# Substitutions in a minibinder against endonuclease III

The target was endonuclease III from Euryarchaeota.

Target sequence: MYNGVYCLILENDPCSIAVGARGLITFPGGWHVYCGSAQGPGGLSRVSRHIRVTREGSARPRWHIDHLLIHPGFHLRSVVCAPAMTREAECRLAGIVTVYPVPGFGCSDCSCRSHLGYFESNPENDVVTAFHSVGLTATIKTINTS

Starting binder sequence: DNGRIDLRIDNGKKAVPLTMDLDSKDMKKEEEKFFNQMKKAVRELGPEVLDNKKAAQGLLDDRERKAYEKVLDRLLQ

Structure prediction before any mutation:
């Protein structure tokens, strides 16, 4: 199995979204970064699923992030990925990129404060720098949805 | 989704694009360009970049992955 870490770089309008048991969350307009891992039997196909869900605009939600990916106010702009990582690196990355966190988002089974952070401007360079700071070479996919 | 591979690999000192237009009228030219990009990535970022291709494969849909793997197989022969 291939383990890896990834960040989804989302641009969004101001909106409120019902996120499972967490209830209604209000998001300021701007950018958000979601940090996740590709572990277990599905491995890296989880990232492909996130991209597909965004493109299709519908899915049976499996994770908190699915609710954002299908919402018309959120737009996936790029994905940053690296292979072969530990759980520790995921949380360290999440800590670096969630300077202004959405508290507890995506944290059901780890001690991270959040896996989703807010930015006022496009955070892609900040995310890539964060990958480098934990020793990862970044692979960046630009999402072209025009 | 849009018939195009649009990736880059960035190690903090250098970044190398990996791009291919899957709807090109001249697919041999696109494949050769992509092959040269892959060679450049190995040269500039190191051979371990080939191990990162599995992360790249996770970012691609089935059509994109098939095209990617065709060029990768050529590089590894």

All structures and effects described here are model-based predictions, and none was tested by experiment.

## D61→N

When D61→N was introduced into the binder, predicted binding stayed about the same. D61, in a loop, had only grazed the target's R55, and asparagine made no lasting contact. An acid near an arginine can be useful, but this pair was probably too loosely associated for the charge to matter. The starting sequence remained the working design.

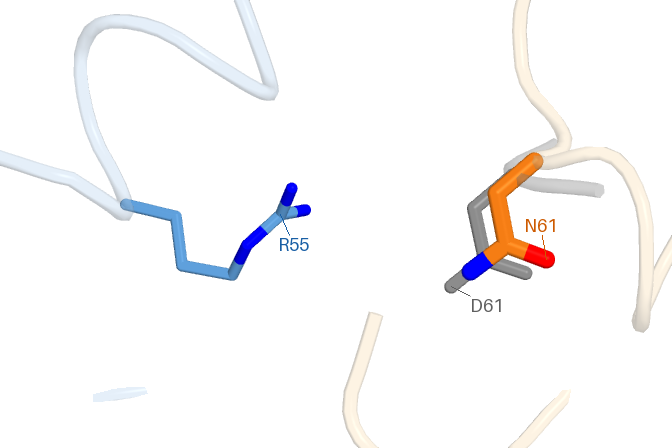
D61→N near target R55, with the old side chain in gray, the new one in orange and the target in blue. Dashes in these pictures mark polar contacts in a single prediction; a bond that most other predictions lack is treated as absent in the text.

## I9→N, D61→E and E64→Y

With I9→N, D61→E and E64→Y, modelled engagement of the target waned sharply. The mutant could not be placed reliably, so its contacts were unknown. Beforehand, the binder's I9 had lain in the first strand, lightly touching target T137, A138 and T139, while D61 skimmed target R55 and E64 formed a salt bridge with target K141.

A polar residue in place of isoleucine may have unsettled the strand, and tyrosine could not supply the glutamate's charge. The substitutions were dropped without their effects being separated.

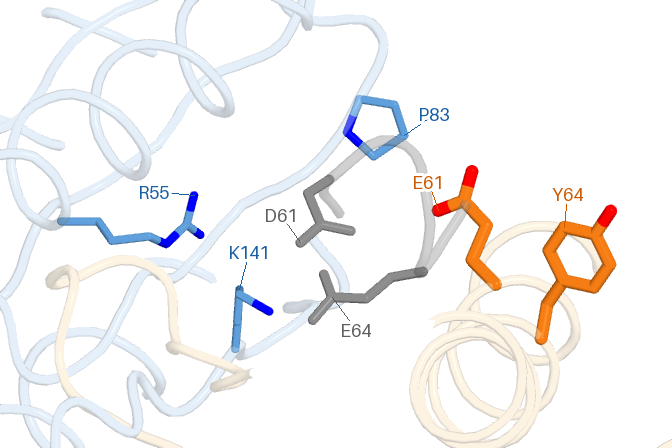
E64→Y and D61→E, with the mutant laid onto the earlier design's pose, beside target R55, P83 and K141.

## D1→E

For D1→E, predicted affinity showed no real departure from the working design. The binder's first residue had rested against target R55, and the longer glutamate only brushed it. Chain ends are often mobile, which may explain why loosening this contact cost so little. D1 was retained.

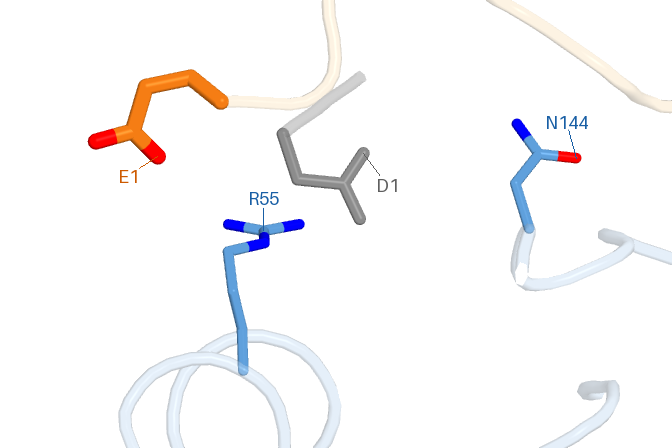
D1→E with target R55 and N144.

## Q57→R

The computed consequence of Q57→R was preserved binding. Glutamine, in the binder's second helix, had made glancing contact with target S48, and arginine did the same. The added length and positive charge apparently found no partner, and the substitution was not kept.

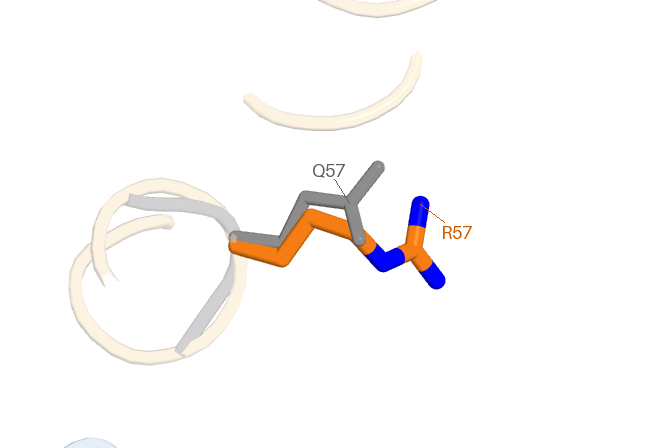
Q57→R, with no target residue close enough to be drawn.

## D1→K, N11→L and E64→D

Where D1→K, N11→L and E64→D were made together, predicted affinity fell steeply. Lysine at the binder's first position lost contact with target R55, as might be expected of like charges. Aspartate at 64, shorter than glutamate, no longer reached target K141. Leucine at 11 still lay against target T137, as asparagine had.

The losses spread further. The binder's D10 gave up a hydrogen bond to target H132, its N52 lost one to the backbone of target T137, and its A55 left target A82. No single substitution could be blamed, and all were discarded.

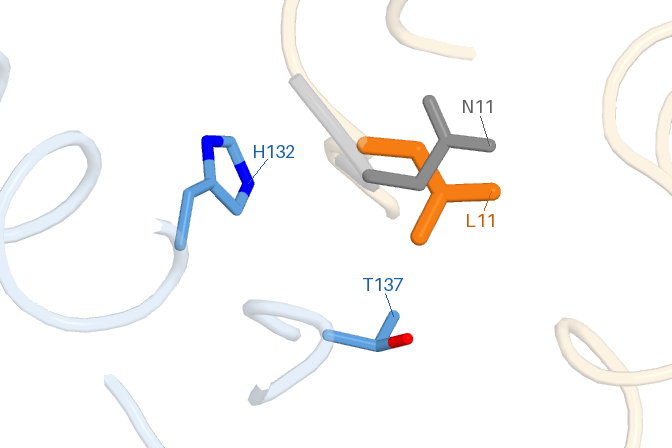
N11→L with target H132 and T137.

## E64→Q

With E64→Q introduced, binding was predicted to stay about level. Glutamine has nearly the shape of glutamate but no charge, and the salt bridge from the binder's third helix to target K141 gave way to a faint contact. The bridge therefore seemed dispensable, as exposed ion pairs often are when water competes for both partners. The working design kept E64.

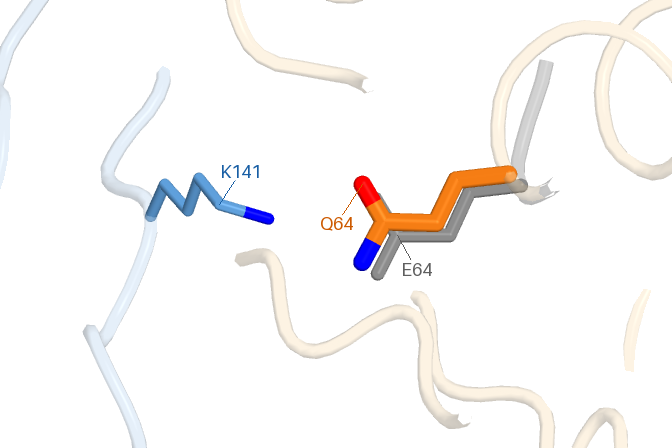
E64→Q beside target K141.

## R4→S

Modelled engagement by the R4→S mutant persisted essentially unchanged. R4, early in the binder's first strand, had no consistent target contact, and the small serine only skimmed target K141 and N144. Neither side chain appeared to contribute much, and R4 stayed.

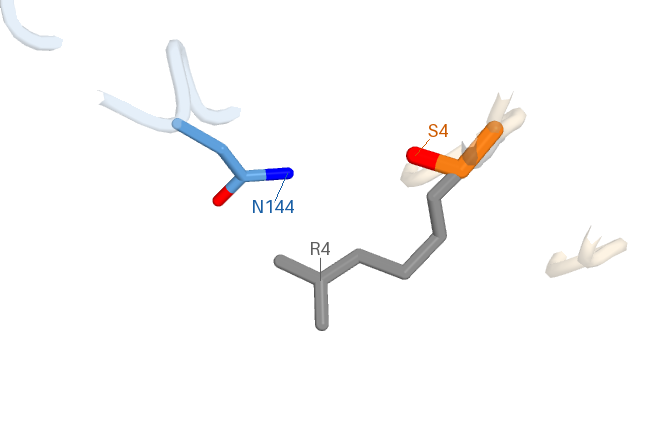
R4→S near target N144.

## R4→K, L7→Q and R8→K

For R4→K, L7→Q and R8→K, predicted affinity showed a large decline from the working design, and no dependable bound arrangement emerged. Although R4 had been uninvolved, the other two positions were central. The binder's L7 had leaned on target K141. Its R8 had formed a salt bridge with target E124, lain against target I140 and paired with that residue through backbone hydrogen bonding.

Glutamine is less suited than leucine to covering the hydrocarbon stem of a lysine. Lysine, in turn, keeps arginine's charge but lacks its broad hydrogen-bonding head. Either change might have undermined the strand pairing, and the set was rejected.

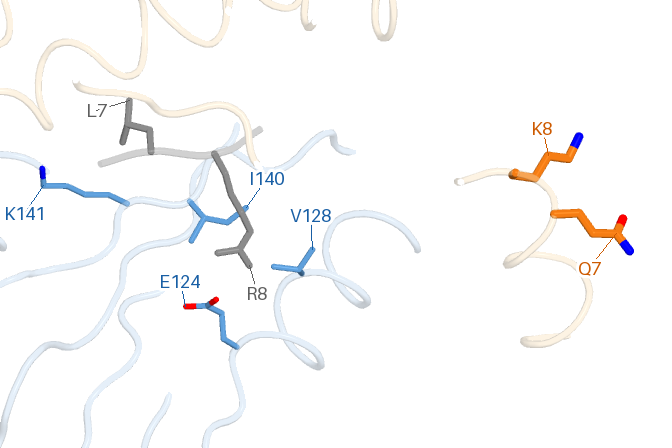
R8→K and L7→Q, with the mutant laid onto the earlier design's pose, beside target E124, V128, I140 and K141.

## A55→G

The predicted consequence of A55→G was strengthened binding. Alanine, in the binder's second helix, had sat against target C81 and A82, whereas glycine made only light contact with target Y2 and L44. Elsewhere, the binder's L59 gained contact with target V47 and its D6 with target T142, although its N52 lost the hydrogen bond to the backbone of target T137.

Glycine usually destabilizes a helix, but removing the methyl group may have let this one settle differently against the target. The mutant became the working design.

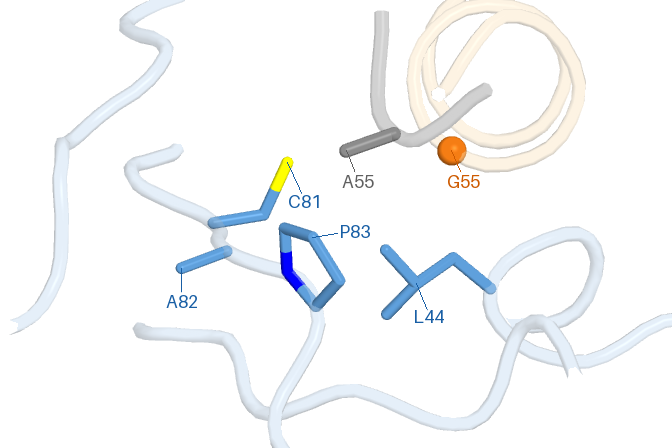
A55→G with target L44, C81, A82 and P83.

## L18→I

Where L18→I was made, the binder's computed affinity slipped. Position 18, in the second strand, had no sustained contact with the target as either residue, so the contacts did not explain the result. Isoleucine branches closer to the backbone and may have fitted the binder's own fold less well. L18 was retained.

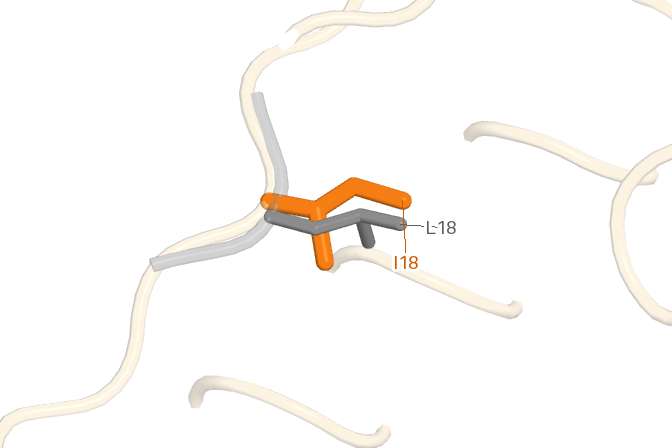
L18→I, with no target residue near enough to be shown.

## F34→M

When F34→M was introduced, predicted binding held about steady. Neither side chain reached the target from the binder's first helix, yet the interface shifted. The binder's N52 settled against target T137 and hydrogen-bonded to its backbone and to target T139. Meanwhile, the binder's D6 lost a hydrogen bond to target N144, and its L59 left target T139. These gains and losses may have cancelled, and F34 stayed.

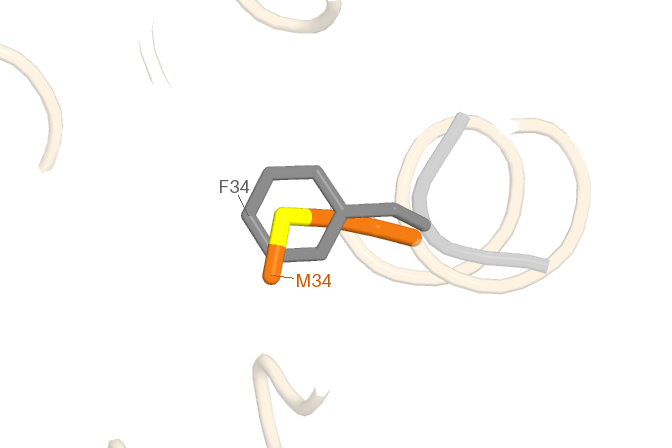
F34→M, with no target residue within drawing range.

## L18→I, K40→E and L60→F

With L18→I, K40→E and L60→F, modelled engagement waned. Binder positions 18 and 40 stayed clear of the target, and phenylalanine at loop position 60 brushed target S48 and K141 just as leucine had. The binder's D6 lost its hydrogen bond to target N144, while its L59 lost both contact with target T139 and a backbone hydrogen bond to target K141.

L18→I had been unfavorable alone and could have accounted for the decline, though its companions were not cleared. None was adopted here.

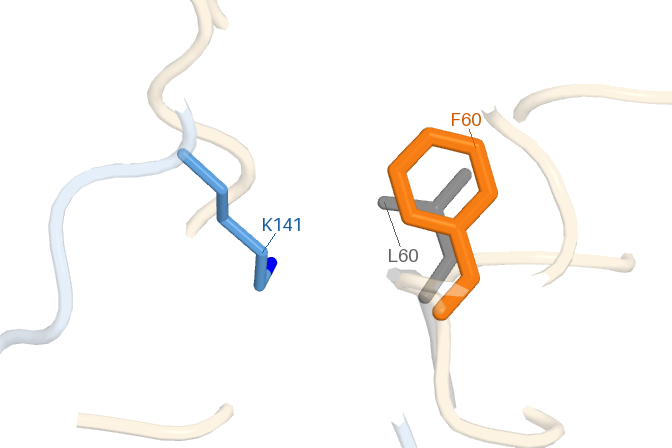
L60→F beside target K141.

## N11→M

For N11→M, predicted affinity dropped far below that of the working design. Methionine lay against target T137 much as asparagine had. The binder's D1 gained contact with target R55 and its D6 lost the hydrogen bond to target N144, changes that hardly explained so large a fall.

Asparagine followed by glycine often forms a tight turn, so N11 may have shaped the loop that presents the binder's D10 and G12 to target H132. That reading also fitted the poor result of the earlier mutant containing N11→L. Asparagine was kept.

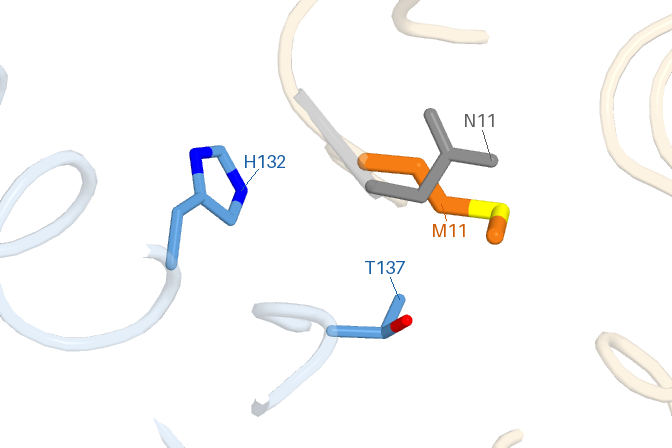
N11→M with target H132 and T137.

## K40→E, Q57→A and L60→F

The computed consequence of K40→E, Q57→A and L60→F was weakened binding. Binder positions 40 and 57 had no stable target contact before or after, and F60 again only skimmed target S48 and K141. The binder's L59 pulled away from target V79 and T139, and its D6 lost the hydrogen bond to target N144.

Both mutants carrying K40→E had now fared worse, so the charge reversal in the first helix was a suspect, although it was never tried alone. The working design was unchanged.

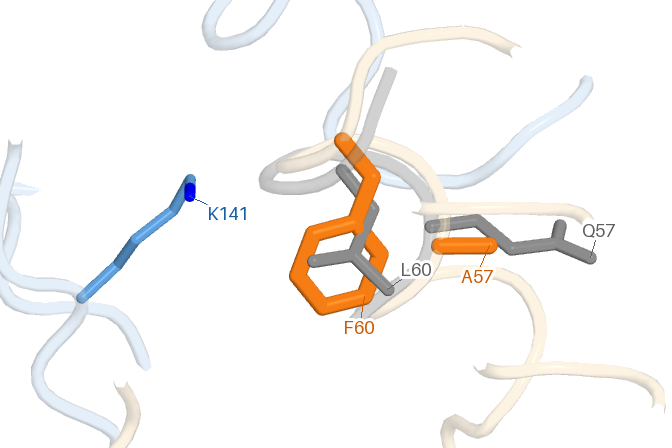
L60→F and Q57→A, with target K141.

## K53→I, Q57→A and L60→F

Where K53→I, Q57→A and L60→F were combined, predicted affinity climbed. Positions 53 and 57 of the binder's second helix remained out of contact, and F60 touched target S48 and K141 only lightly. The binder's N52, however, came to rest on target T137, hydrogen-bonding to its backbone and to target T139. In exchange, the binder's G58 lost its backbone hydrogen bond with target S48, and its L59 left target V79 and T139.

This mutant differed from the preceding one only in having I53 and retaining K40, so one or both probably mattered. A repositioned helix was plausible, but similar N52 contacts had brought no gain with F34→M. All three substitutions entered the working design.

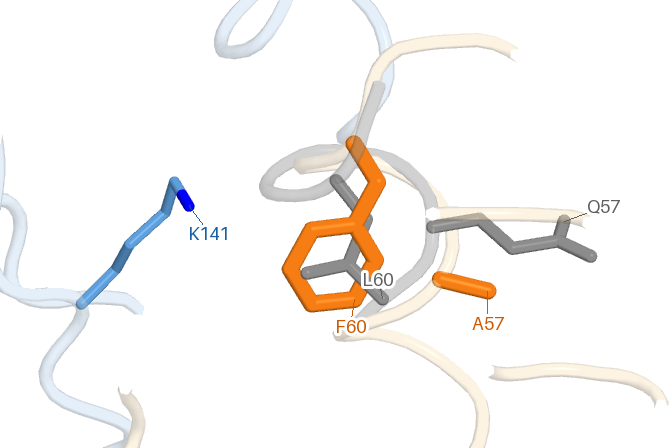
L60→F and Q57→A shown beside target K141.

## D6→E, L7→E and K54→A

When D6→E, L7→E and K54→A were introduced, binding was predicted to weaken. Glutamate at binder position 6 kept the backbone pairing and contact with target T142 and added a hydrogen bond to target N144. Glutamate at 7 still lay against target K141, which also regained a salt bridge with the binder's E64. Alanine at 54, however, lost the contact that lysine had made with target Y2.

The added polar interactions evidently did not compensate. Uncovering the tyrosine or replacing a hydrophobic strand residue with an acid could each have been costly, and the set was dropped.

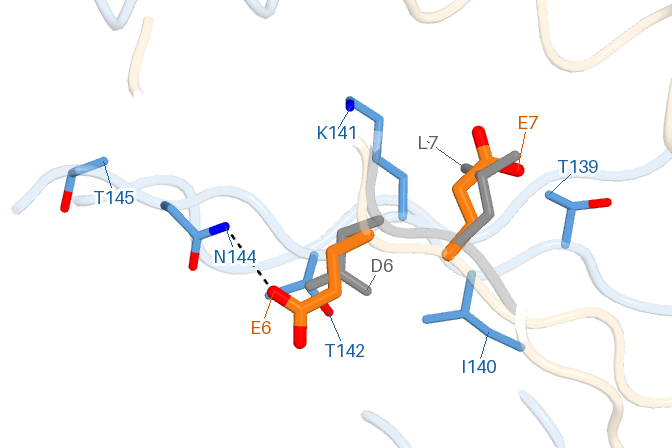
D6→E and L7→E with target T139, I140, K141, T142, N144 and T145.

## F34→M, I53→M and G55→A

With F34→M, I53→M and G55→A, modelled engagement persisted at about the same level. Neither methionine reached the target. The restored alanine at binder position 55 nestled against target Y2 and P83, where glycine had grazed target Y2 and L44, and the binder's E64 again bridged to target K141.

Alanine thus found a somewhat different seat from its original one, suggesting that glycine's advantage depended on the surrounding sequence. The working design was left as it stood.

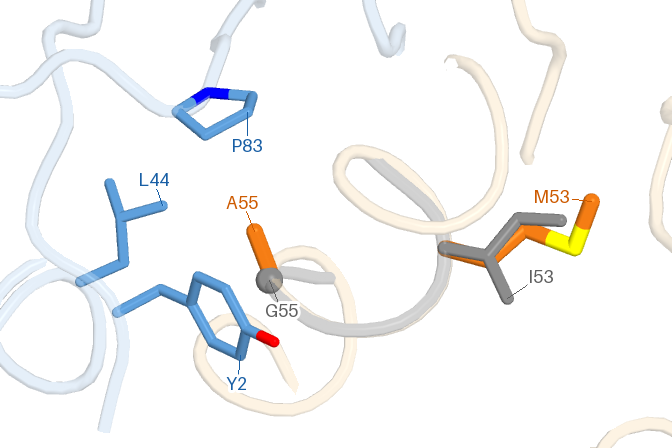
G55→A and I53→M with target Y2, L44 and P83.

## The final design

The best design overall carried K53→I, A55→G, Q57→A and L60→F. It was predicted to bind far better than the starting binder, with a confidently modelled interface.

Final binder sequence: DNGRIDLRIDNGKKAVPLTMDLDSKDMKKEEEKFFNQMKKAVRELGPEVLDNIKGAAGLFDDRERKAYEKVLDRLLQ

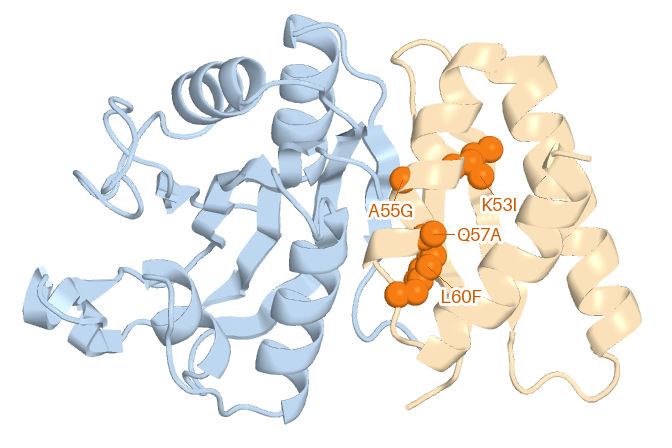
The whole final complex, with the target in pale blue, the binder in pale orange and the side chains that differ from the start as orange spheres.

## What this target wants from a binder

The predictions favored a binder strand paired with the target's own, with binder D6, R8 and D10 making backbone hydrogen bonds to target T142, I140 and A138. Along it, the favored side chains were leucine at 7 against target K141, arginine at 8 reaching target E124, and aspartate at 10 against target V128 and H132. In the following loop, N11 met target T137 and the G12 backbone bonded to target H132.

The binder's second helix supplied the other half of the interface. Its D51 and K54 covered target Y2, its polar N52 hydrogen-bonded to target T137 and T139, and its hydrophobic L59 lay against target V47, C81 and K141. Position 55 suited a very small residue, either glycine or, in some settings, alanine. I53, A57 and F60 helped as a group, apparently indirectly.

The predictions argued most clearly against methionine at binder position 11 and isoleucine at 18. Leucine at 11, polar replacements for L7 or I9, lysine at 8, glutamate at 40 and alanine at 54 were also suspect, but only on the evidence of combined substitutions. Single changes at peripheral positions 1, 4, 57, 61 and 64 made little difference, so the modelled interface depended less on those outlying charges than on keeping the strand, its loop and the helix well seated.